# Shaping a nanobody around an aspartate of a NifU family protein

An aspartate, lying in a helix just beyond a cysteine-bearing loop, marked the centre of this site. It belonged to the target, a NifU family protein from Thermoprotei, shown here in what may be a single domain. The binder was a nanobody of 117 residues. Every structure and every effect on binding came from a computer prediction, with nothing measured.

Target sequence: MKNLRILAEEVAKIYNEKRAPEANLEIINVDETSSSVIVRITGSFCRTCGVDDWIVDYLYELKEKGIDAKLEDYYIDYEKEEAIAKFVVLGTKEND

Starting nanobody: QVQLQESGGGLVQPGGSLRLSCAASGFAFSDYNMRWYRQAPGEEREFVAFIAYGFGVTNYADSVKGRFTISRDNGKNTLYLQMNSLKPEDTAVYFCVATKHGGVLSWGQGTQVTVSS

Predicted structure:
Amino acid sequence: MKNLRILAEEVAKIYNEKRAPEANLEIINVDETSSSVIVRITGSFCRTCGVDDWIVDYLYELKEKGIDAKLEDYYIDYEKEEAIAKFVVLGTKEND
Amino acid sequence: QVQLQESGGGLVQPGGSLRLSCAASGFAFSDYNMRWYRQAPGEEREFVAFIAYGFGVTNYADSVKGRFTISRDNGKNTLYLQMNSLKPEDTAVYFCVATKHGGVLSWGQGTQVTVSS
């Protein structure tokens, strides 16, 4: 079974290759027990109509890597131009 | 040609309900995230609700949580907004919006909702 932090960081790299500098994603916490990943996303994307798209796009990149997950909750601080989001991994095709 | 057309607006008393529809054509609707915005006279457009193209992700403005439900039917290329427990402050023109990866594809023309006692 791949380590959750390694998976989350691989997907974060892909996310950033496609979306930086407008959205820059950083893994700030990984909890293996609850299979949760907390990210910080910073950048000008917060000033756009499509702000939620950029947050949901981490789920999109997880799915592209065969990782089933859900977005548990997120918060956008428009003054700081940052979002904090919690994802929970439900399974991966590589686990089987 | 990309088109979004809202319908279902009207006049309703406080506490009443309305269901808005947004018919989409000219693009792959099932691949796009969808939103509702509203605009009262003299005000800026305000976010109401969001639904992702997949993953079961929705989000709502605090002012409408528990009263409004966003949904979509990809087979009919249609976005919905069920509005319950309507209040006078919900009076606005309601717009649907299609977005993907942070970019706006299109805005609808809007449908008027008026909540008046």
């Amino acid at each position: 079974m791949k380590n959750l932090r390694i998976l989350a960081e691989e997907v974060a790299k892909i996310y950033n290759e496609k979306r930086a500098p407008e959205a820059n994603l950083e893994i700030i916490n990984v909890d293996e027990t609850s299979s949760s990943v907390i990210v910080r996303i910073t950048g000008s994307f917060c000033r756009t109509c499509g702000v939620d798209d950029w947050i949901v796009d981490y789920l999109y990149e997880l799915k592209e890597k065969g990782i089933d997950a859900k977005l548990e909750d997120y918060y956008i601080d428009y003054e700081k131009e940052e979002a904090i989001a919690k994802f929970v991994v439900l399974g991966t095709k590589e686990n089987d | 040609q990309v088109q979004l057309q809202e319908s279902g607006g009207g006049l309703v008393q406080p506490g009443g309900s309305l269901r808005l529809s947004c018919a989409a054509s000219g693009f792959a609707f099932s691949d796009y995230n969808m939103r509702w915005y509203r605009q009262a006279p003299g005000e800026e457009r305000e976010f109401v609700a969001f639904i992702a193209y997949g993953f079961g992700v929705t989000n709502y403005a605090d002012s409408v949580k528990g009263r409004f439900t966003i949904s979509r039917d990809n087979g009919k290329n249609t976005l919905y907004l069920q509005m319950n427990s309507l209040k006078p402050e919900d009076t606005a023109v309601y717009f649907c919006v299609a977005t993907k990866h942070g970019g706006v594809l299109s805005w609808g023309q809007g449908t008027q909702v008026t909540v008046s006692s």

Numbering runs sequentially along each chain and follows no antibody scheme. The central aspartate was the target's Asp53, approached by the nanobody's CDR1 and CDR3 loops, while CDR2 lay over the neighbouring Asp52, Val56 and Tyr74. Each round made substitutions in the parent, the best design up to that point.

## Round 1: V57I

V57I, in CDR2, gave a poorer predicted binder. The nanobody's Val57 had rested against the target's Leu71, but with isoleucine the complex could not be placed reliably. Both side chains are hydrophobic and branched, so the extra carbon may have been hard to accommodate.

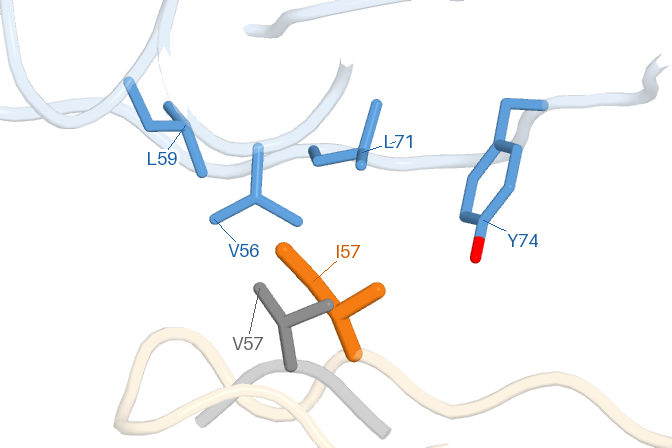
V57I near the target's Val56, Leu59, Leu71 and Tyr74, with the old side chain gray, the new one orange and target residues blue. Dashes in these pictures mark polar contacts in a single prediction; only those that persist from model to model count as bonds in the text.

## Round 2: N59V

With N59V, also in CDR2, the modelled interaction became much weaker. The nanobody's Asn59 had hydrogen-bonded to the target's Asp52 and Tyr74 and leaned on the tyrosine. Valine has no polar group for those bonds, which may be why no dependable binding arrangement emerged.

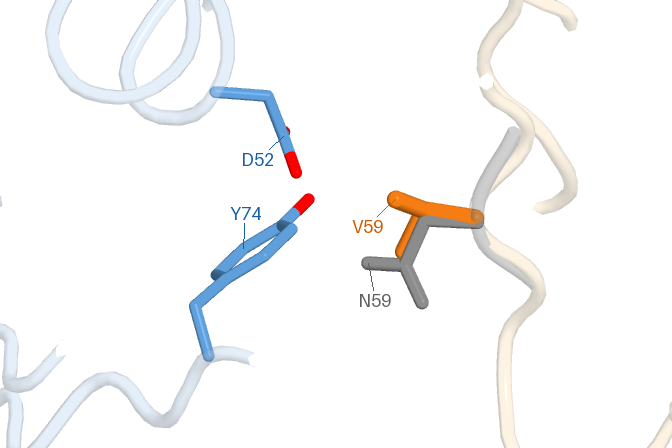
N59V, overlaid on the parent's pose, with the target's Asp52 and Tyr74.

## Round 3: F50H

F50H was predicted to diminish binding sharply. The nanobody's Phe50, in CDR2, had covered the target's Asp52 and Val56, whereas the variant's placement was uncertain. Histidine's smaller, more polar ring was probably a poor cover for the valine.

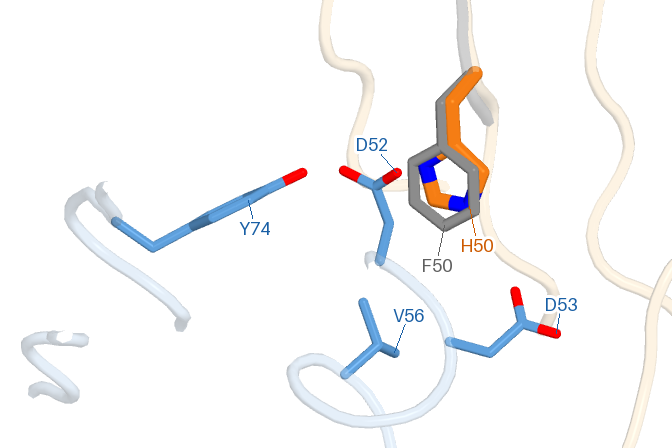
F50H, overlaid on the parent's pose, with the target's Asp52, Asp53, Val56 and Tyr74.

## Round 4: V57Y+T99N

V57Y+T99N made a far poorer predicted binder, with no trustworthy pose. The first substitution put a large ring where CDR2 met the target's Leu71. The second replaced a CDR3 threonine that had hydrogen-bonded to the target's Asp53. Crowding at the nanobody's position 57 would agree with round 1, but either change could have been responsible.

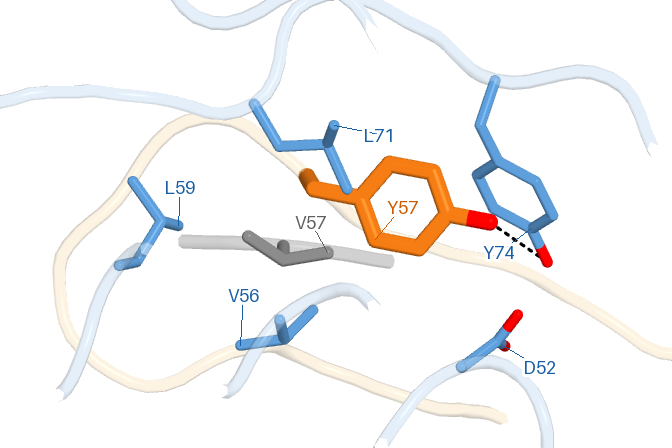
V57Y with the target's Asp52, Val56, Leu59, Leu71 and Tyr74.

## Round 5: N33Y+Y53V

The modelled interaction weakened with N33Y+Y53V. In CDR1, Asn33 had hydrogen-bonded to the target's Asp53. Tyrosine gave up that bond, lay across Asp53, Val56 and Asp57, and bonded to Asp57 instead. In CDR2, the nanobody's Tyr53 had only grazed the target's Tyr60, and valine found no lasting partner.

Elsewhere, the nanobody's His101 gained a bond to the target's Arg19, but its Arg35 lost a salt bridge to Asp52 and its packing against Cys49, and its Asn59 no longer leaned on Tyr74. The new contacts apparently did not repay these losses.

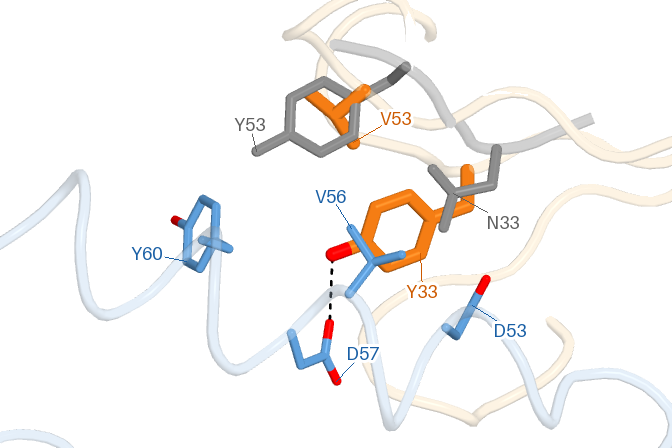
N33Y+Y53V with the target's Asp53, Val56, Asp57 and Tyr60.

## Round 6: F50Y+N59R

F50Y+N59R was predicted to boost binding, and this CDR2 variant became the parent. Tyr50 kept phenylalanine's contacts with the target's Asp52 and Val56 and added a hydrogen bond to Asp53. Arg59 replaced asparagine's hydrogen bonds with a salt bridge to the target's Asp52, lay along Tyr74 and Ile76, and bonded to Tyr78. The nanobody's Val57 also came against the target's Val56.

A long, positive side chain seemed well suited to an acid bordered by aromatic rings, although this round could not divide the credit.

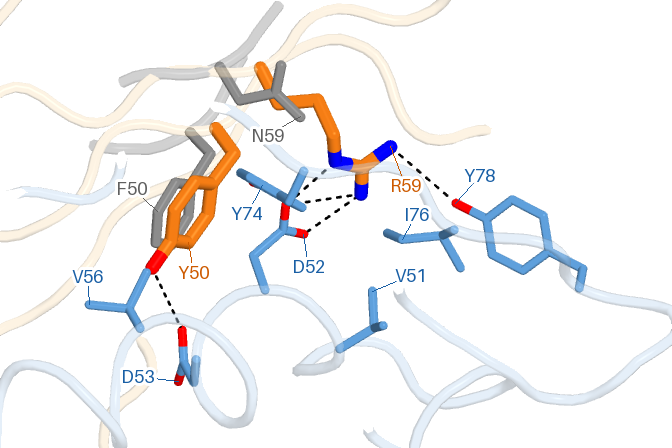
F50Y+N59R with the target's Asp52, Asp53, Val56, Tyr74, Ile76 and Tyr78.

## Round 7: H101L

H101L, in CDR3, greatly weakened the modelled interaction. The nanobody's His101 had bonded to the target's Asp53 through its backbone, bonded to Asp57 and touched Tyr60. The variant had no well-defined pose, perhaps because leucine's side chain offers an aspartate no hydrogen bond.

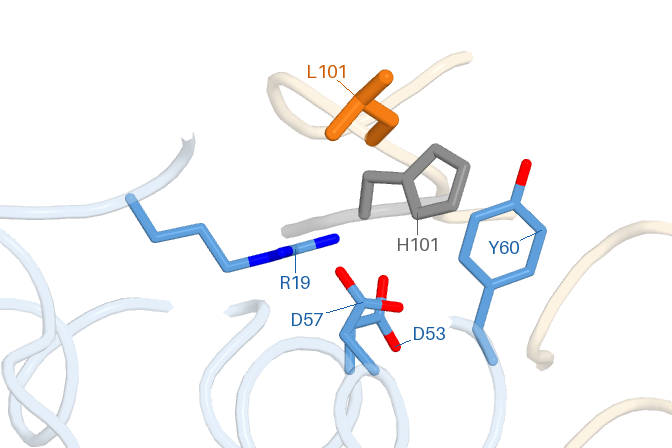
H101L, overlaid on the parent's pose, with the target's Arg19, Asp53, Asp57 and Tyr60.

## Round 8: F55W

F55W left predicted binding about the same, and the parent was kept. The nanobody's Phe55, in CDR2, had nestled against the target's Val56, Leu59 and Lys63. Tryptophan made no consistent contact, and the nanobody's Val57 lost touch with Val56. The contacts did not explain why these losses cost so little.

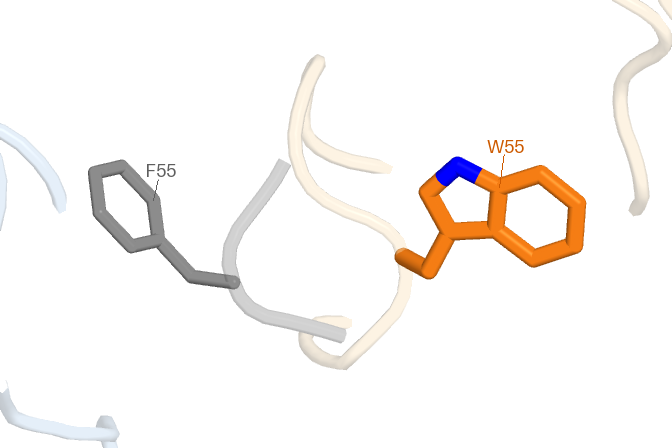
F55W, with the parent overlaid on the new pose and no target residue near enough to draw.

## Round 9: Y50F+Y53H

Y50F+Y53H, both in CDR2, was neither a better nor a poorer predicted binder and was not carried forward. Phe50 still covered the target's Asp52 and Val56 but lost the bond to Asp53. His53 had no regular partner, where tyrosine had brushed the target's Tyr60, and the nanobody's Ala52 lost contact with Val56. Unless the changes offset each other, the hydroxyl of Tyr50 mattered little, which pointed tentatively to Arg59 as the source of the gain in round 6.

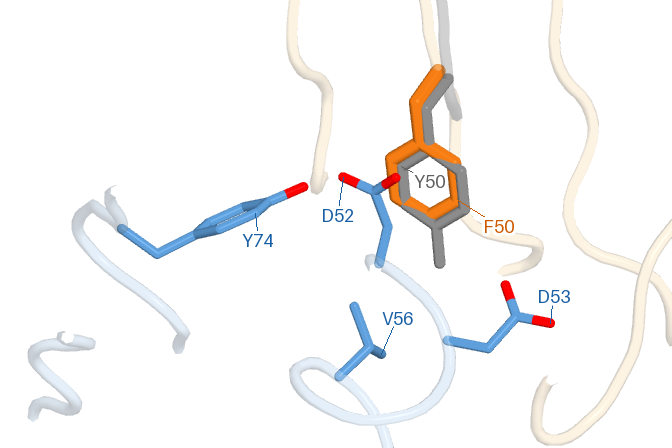
Y50F with the target's Asp52, Asp53, Val56 and Tyr74.

## Round 10: R35F

R35F, in CDR1, gave a better predicted binder and became the parent. Arg35 had formed salt bridges with the target's Asp52 and Asp53, touched Cys49 and Gly50, and bonded to the Cys49 backbone. Phenylalanine gave up the polar contacts and settled against Cys49, Gly50 and Asp52. The nanobody's framework Tyr37 now bonded to the Cys49 backbone, while its Arg59 lost contact with the target's Ile76.

Even beside acidic residues, then, a flat ring fitted to the loop appeared to be worth more than a positive charge.

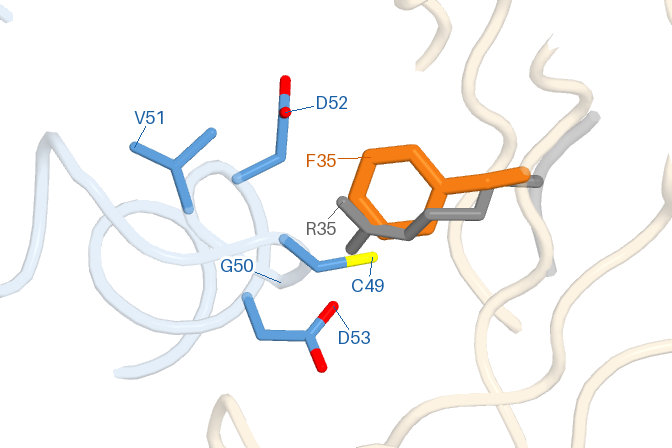
R35F with the target's Cys49, Gly50, Val51, Asp52 and Asp53.

## Round 11: G102P

G102P was predicted to diminish binding severely, and the variant could not be positioned with any certainty. The nanobody's Gly102, in CDR3, had made a backbone hydrogen bond to the target's Asp53. Proline lacks the amide hydrogen for that bond and adds bulk where glycine had none.

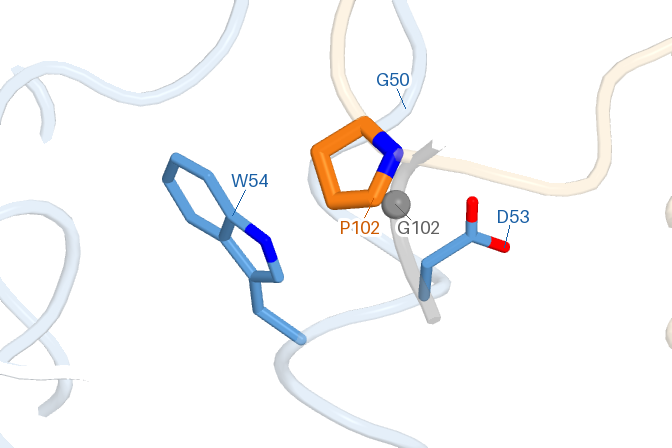
G102P with the target's Gly50, Asp53 and Trp54.

## Round 12: R59G

R59G produced a much poorer predicted binder with no settled pose. Glycine removed the CDR2 side chain that had paired with the target's Asp52 and lain against Tyr74. Together with round 2, this suggested that the position needed a polar group able to reach Asp52.

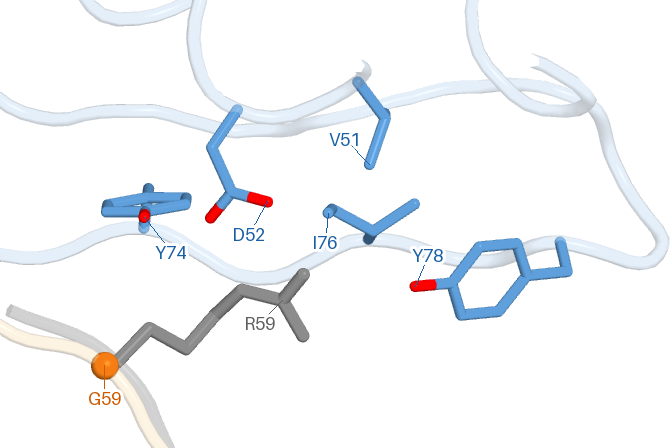
R59G, overlaid on the parent's pose, with the target's Val51, Asp52, Tyr74, Ile76 and Tyr78.

## Round 13: Y50R

Under Y50R, the modelled interaction grew far weaker and the pose became doubtful. The nanobody's Tyr50 had covered the target's Asp52 and Val56 and bonded to Asp53. Arginine might have seemed a natural partner for those acids, but this CDR2 position had accepted only phenylalanine and tyrosine, so a six-membered ring was probably what counted.

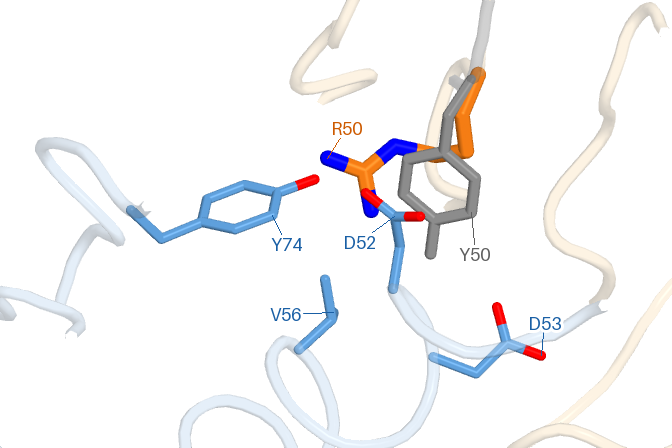
Y50R, overlaid on the parent's pose, with the target's Asp52, Asp53, Val56 and Tyr74.

## Round 14: N33H+F35L

N33H+F35L, both in CDR1, was predicted to diminish binding greatly and yielded no reliable complex. Histidine replaced the asparagine bonded to the target's Asp53, and leucine replaced the ring against Cys49, Gly50 and Asp52. A disturbed bond and a looser fit were both plausible causes, and they could not be separated.

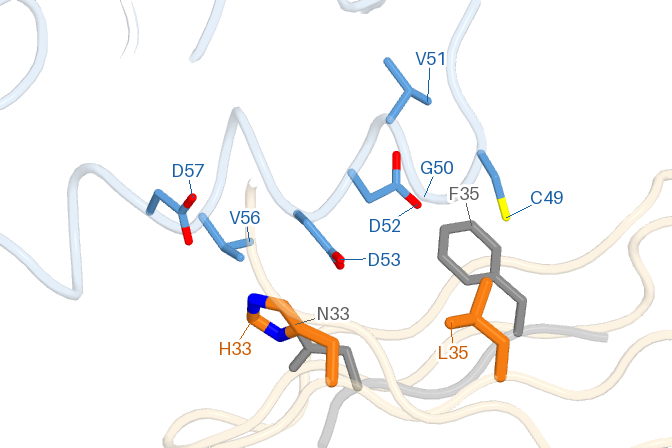
N33H+F35L with the target's Cys49, Gly50, Asp52 and Asp53.

## Round 15: F35Y

F35Y strengthened the modelled interaction, and the variant became the parent. The CDR1 ring still lay against the target's Cys49, Gly50 and Asp52. It now also hydrogen-bonded to the backbone of Cys49, Val51 and Asp52 and to the Asp52 side chain. Tyrosine seemed to unite phenylalanine's fit with some of the original arginine's ability to bond.

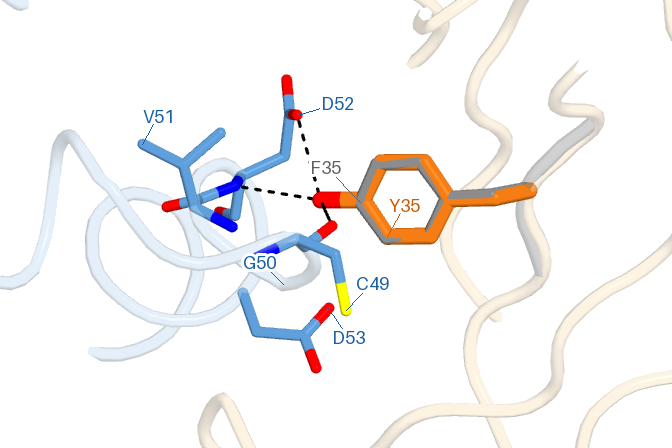
F35Y with the target's Cys49, Gly50, Val51, Asp52 and Asp53.

## Round 16: H101I

H101I was a far poorer predicted binder. Isoleucine touched the target's Trp54 and Asp57, but lost histidine's bonds to Asp53 and Asp57 and its contact with Tyr60. Next door in CDR3, Lys100 lost its backbone bond to Asp53. The nanobody's Tyr35 and Tyr37 both lost their bonds to the target's Cys49 backbone, with Tyr35 turning to Gly50. As with leucine, an aliphatic side chain appeared unable to hold this loop against the acids.

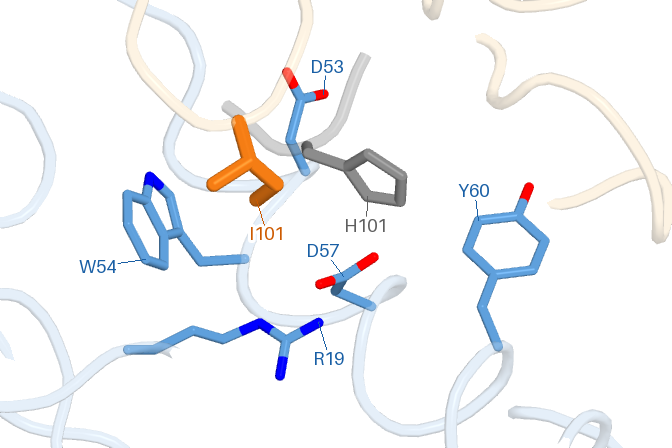
H101I with the target's Arg19, Asp53, Trp54, Asp57 and Tyr60.

## Round 17: G102P

G102P, now on the Tyr35 parent, again made the modelled interaction much weaker. This time a pose emerged, with proline pressed against the target's Asp53, Trp54 and Asp57 but lacking glycine's backbone bond. The nanobody's Tyr35 moved from the target's Cys49 to Gly50, its Tyr37 lost the bond to Cys49, and its Leu105 came against that cysteine. The added packing apparently could not replace the hydrogen bonds.

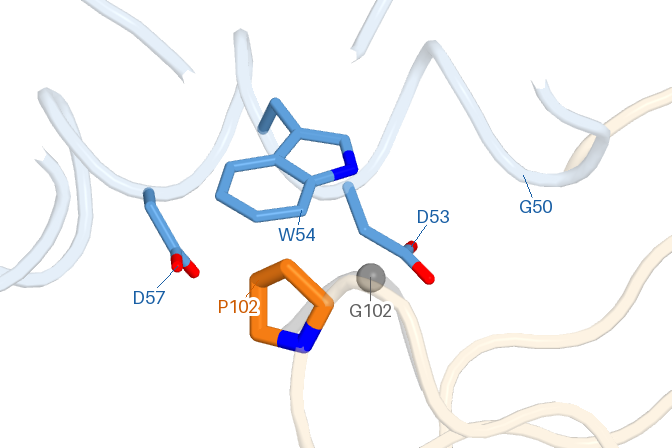
G102P with the target's Gly50, Asp53, Trp54 and Asp57.

## Round 18: K100N

K100N left the modelled interaction essentially unchanged, so the parent stayed. Lysine and asparagine made the same backbone bond from CDR3 to the target's Asp53. Because the contact ran through the main chain, the side chain and its charge probably mattered little.

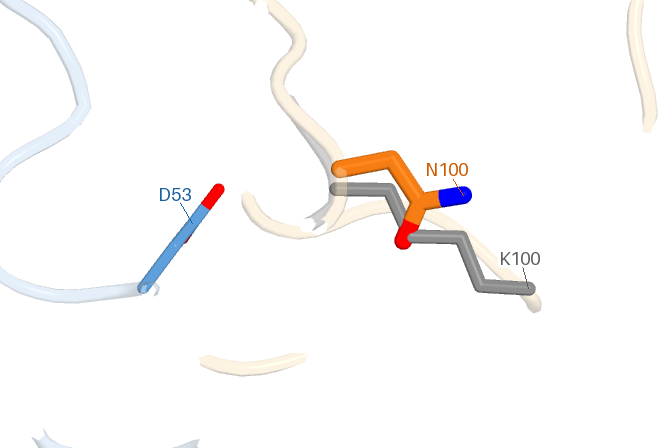
K100N with the target's Asp53.

## Round 19: G102Q

G102Q was predicted to diminish binding strongly. Glutamine touched the target's Trp54 and bonded to Asp57, and the nanobody's Val104 came against Cys49. However, glycine's backbone bond to Asp53 disappeared, as did the bonds from the nanobody's His101 to Asp53 and Asp57. Glutamine has the amide hydrogen that proline lacks, so the shared problem was probably a need for glycine's small size or backbone freedom.

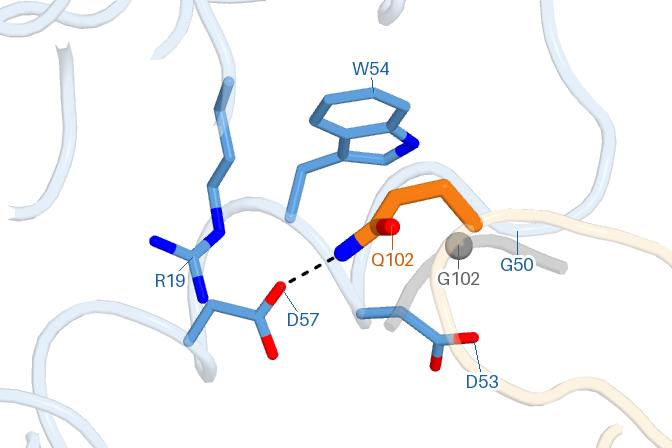
G102Q with the target's Arg19, Gly50, Asp53, Trp54 and Asp57.

## The final design

The best design came from round 15 and differed from the start by R35Y+F50Y+N59R. It was a far better predicted binder, with a confidently modelled interface.

Final nanobody: QVQLQESGGGLVQPGGSLRLSCAASGFAFSDYNMYWYRQAPGEEREFVAYIAYGFGVTRYADSVKGRFTISRDNGKNTLYLQMNSLKPEDTAVYFCVATKHGGVLSWGQGTQVTVSS

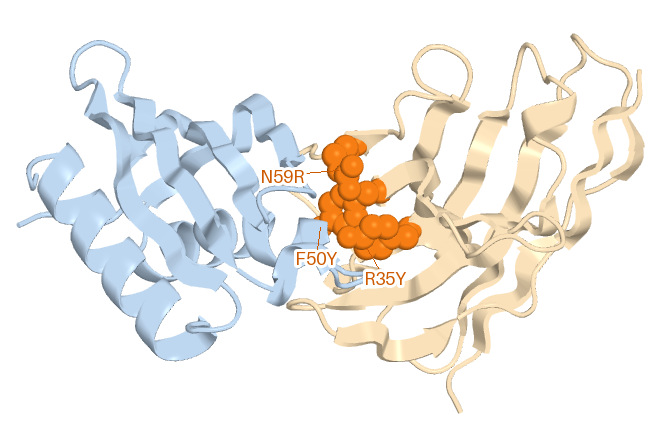
The whole final complex, with the target pale blue, the nanobody pale orange and the side chains that differ from the start as orange spheres.

## What this target wanted

The predictions favored surrounding the target's Asp53 with hydrogen bonds, from the nanobody's Asn33, Thr99 and the backbone of residues 100 to 102. That CDR3 stretch did best with histidine at 101, reaching the target's Asp57, and glycine at 102. Against the target's Cys49 loop, the preferred residue was tyrosine at the nanobody's position 35, supported by framework Tyr37 and Trp107. In CDR2, the predictions favored phenylalanine or tyrosine at 50 over the target's Val56, a compact valine at 57 beside Leu71, and arginine at 59 to pair with Asp52. The nanobody's positions 55 and 100, and perhaps 53, tolerated the substitutions tried without gaining from them.

The predictions argued against extra bulk at the nanobody's positions 57 and 102, aliphatic side chains at 101, and the loss of a polar group at 59. They also argued against answering every acid with a positive charge: arginine suited position 59, but aromatic rings did better at 35 and 50.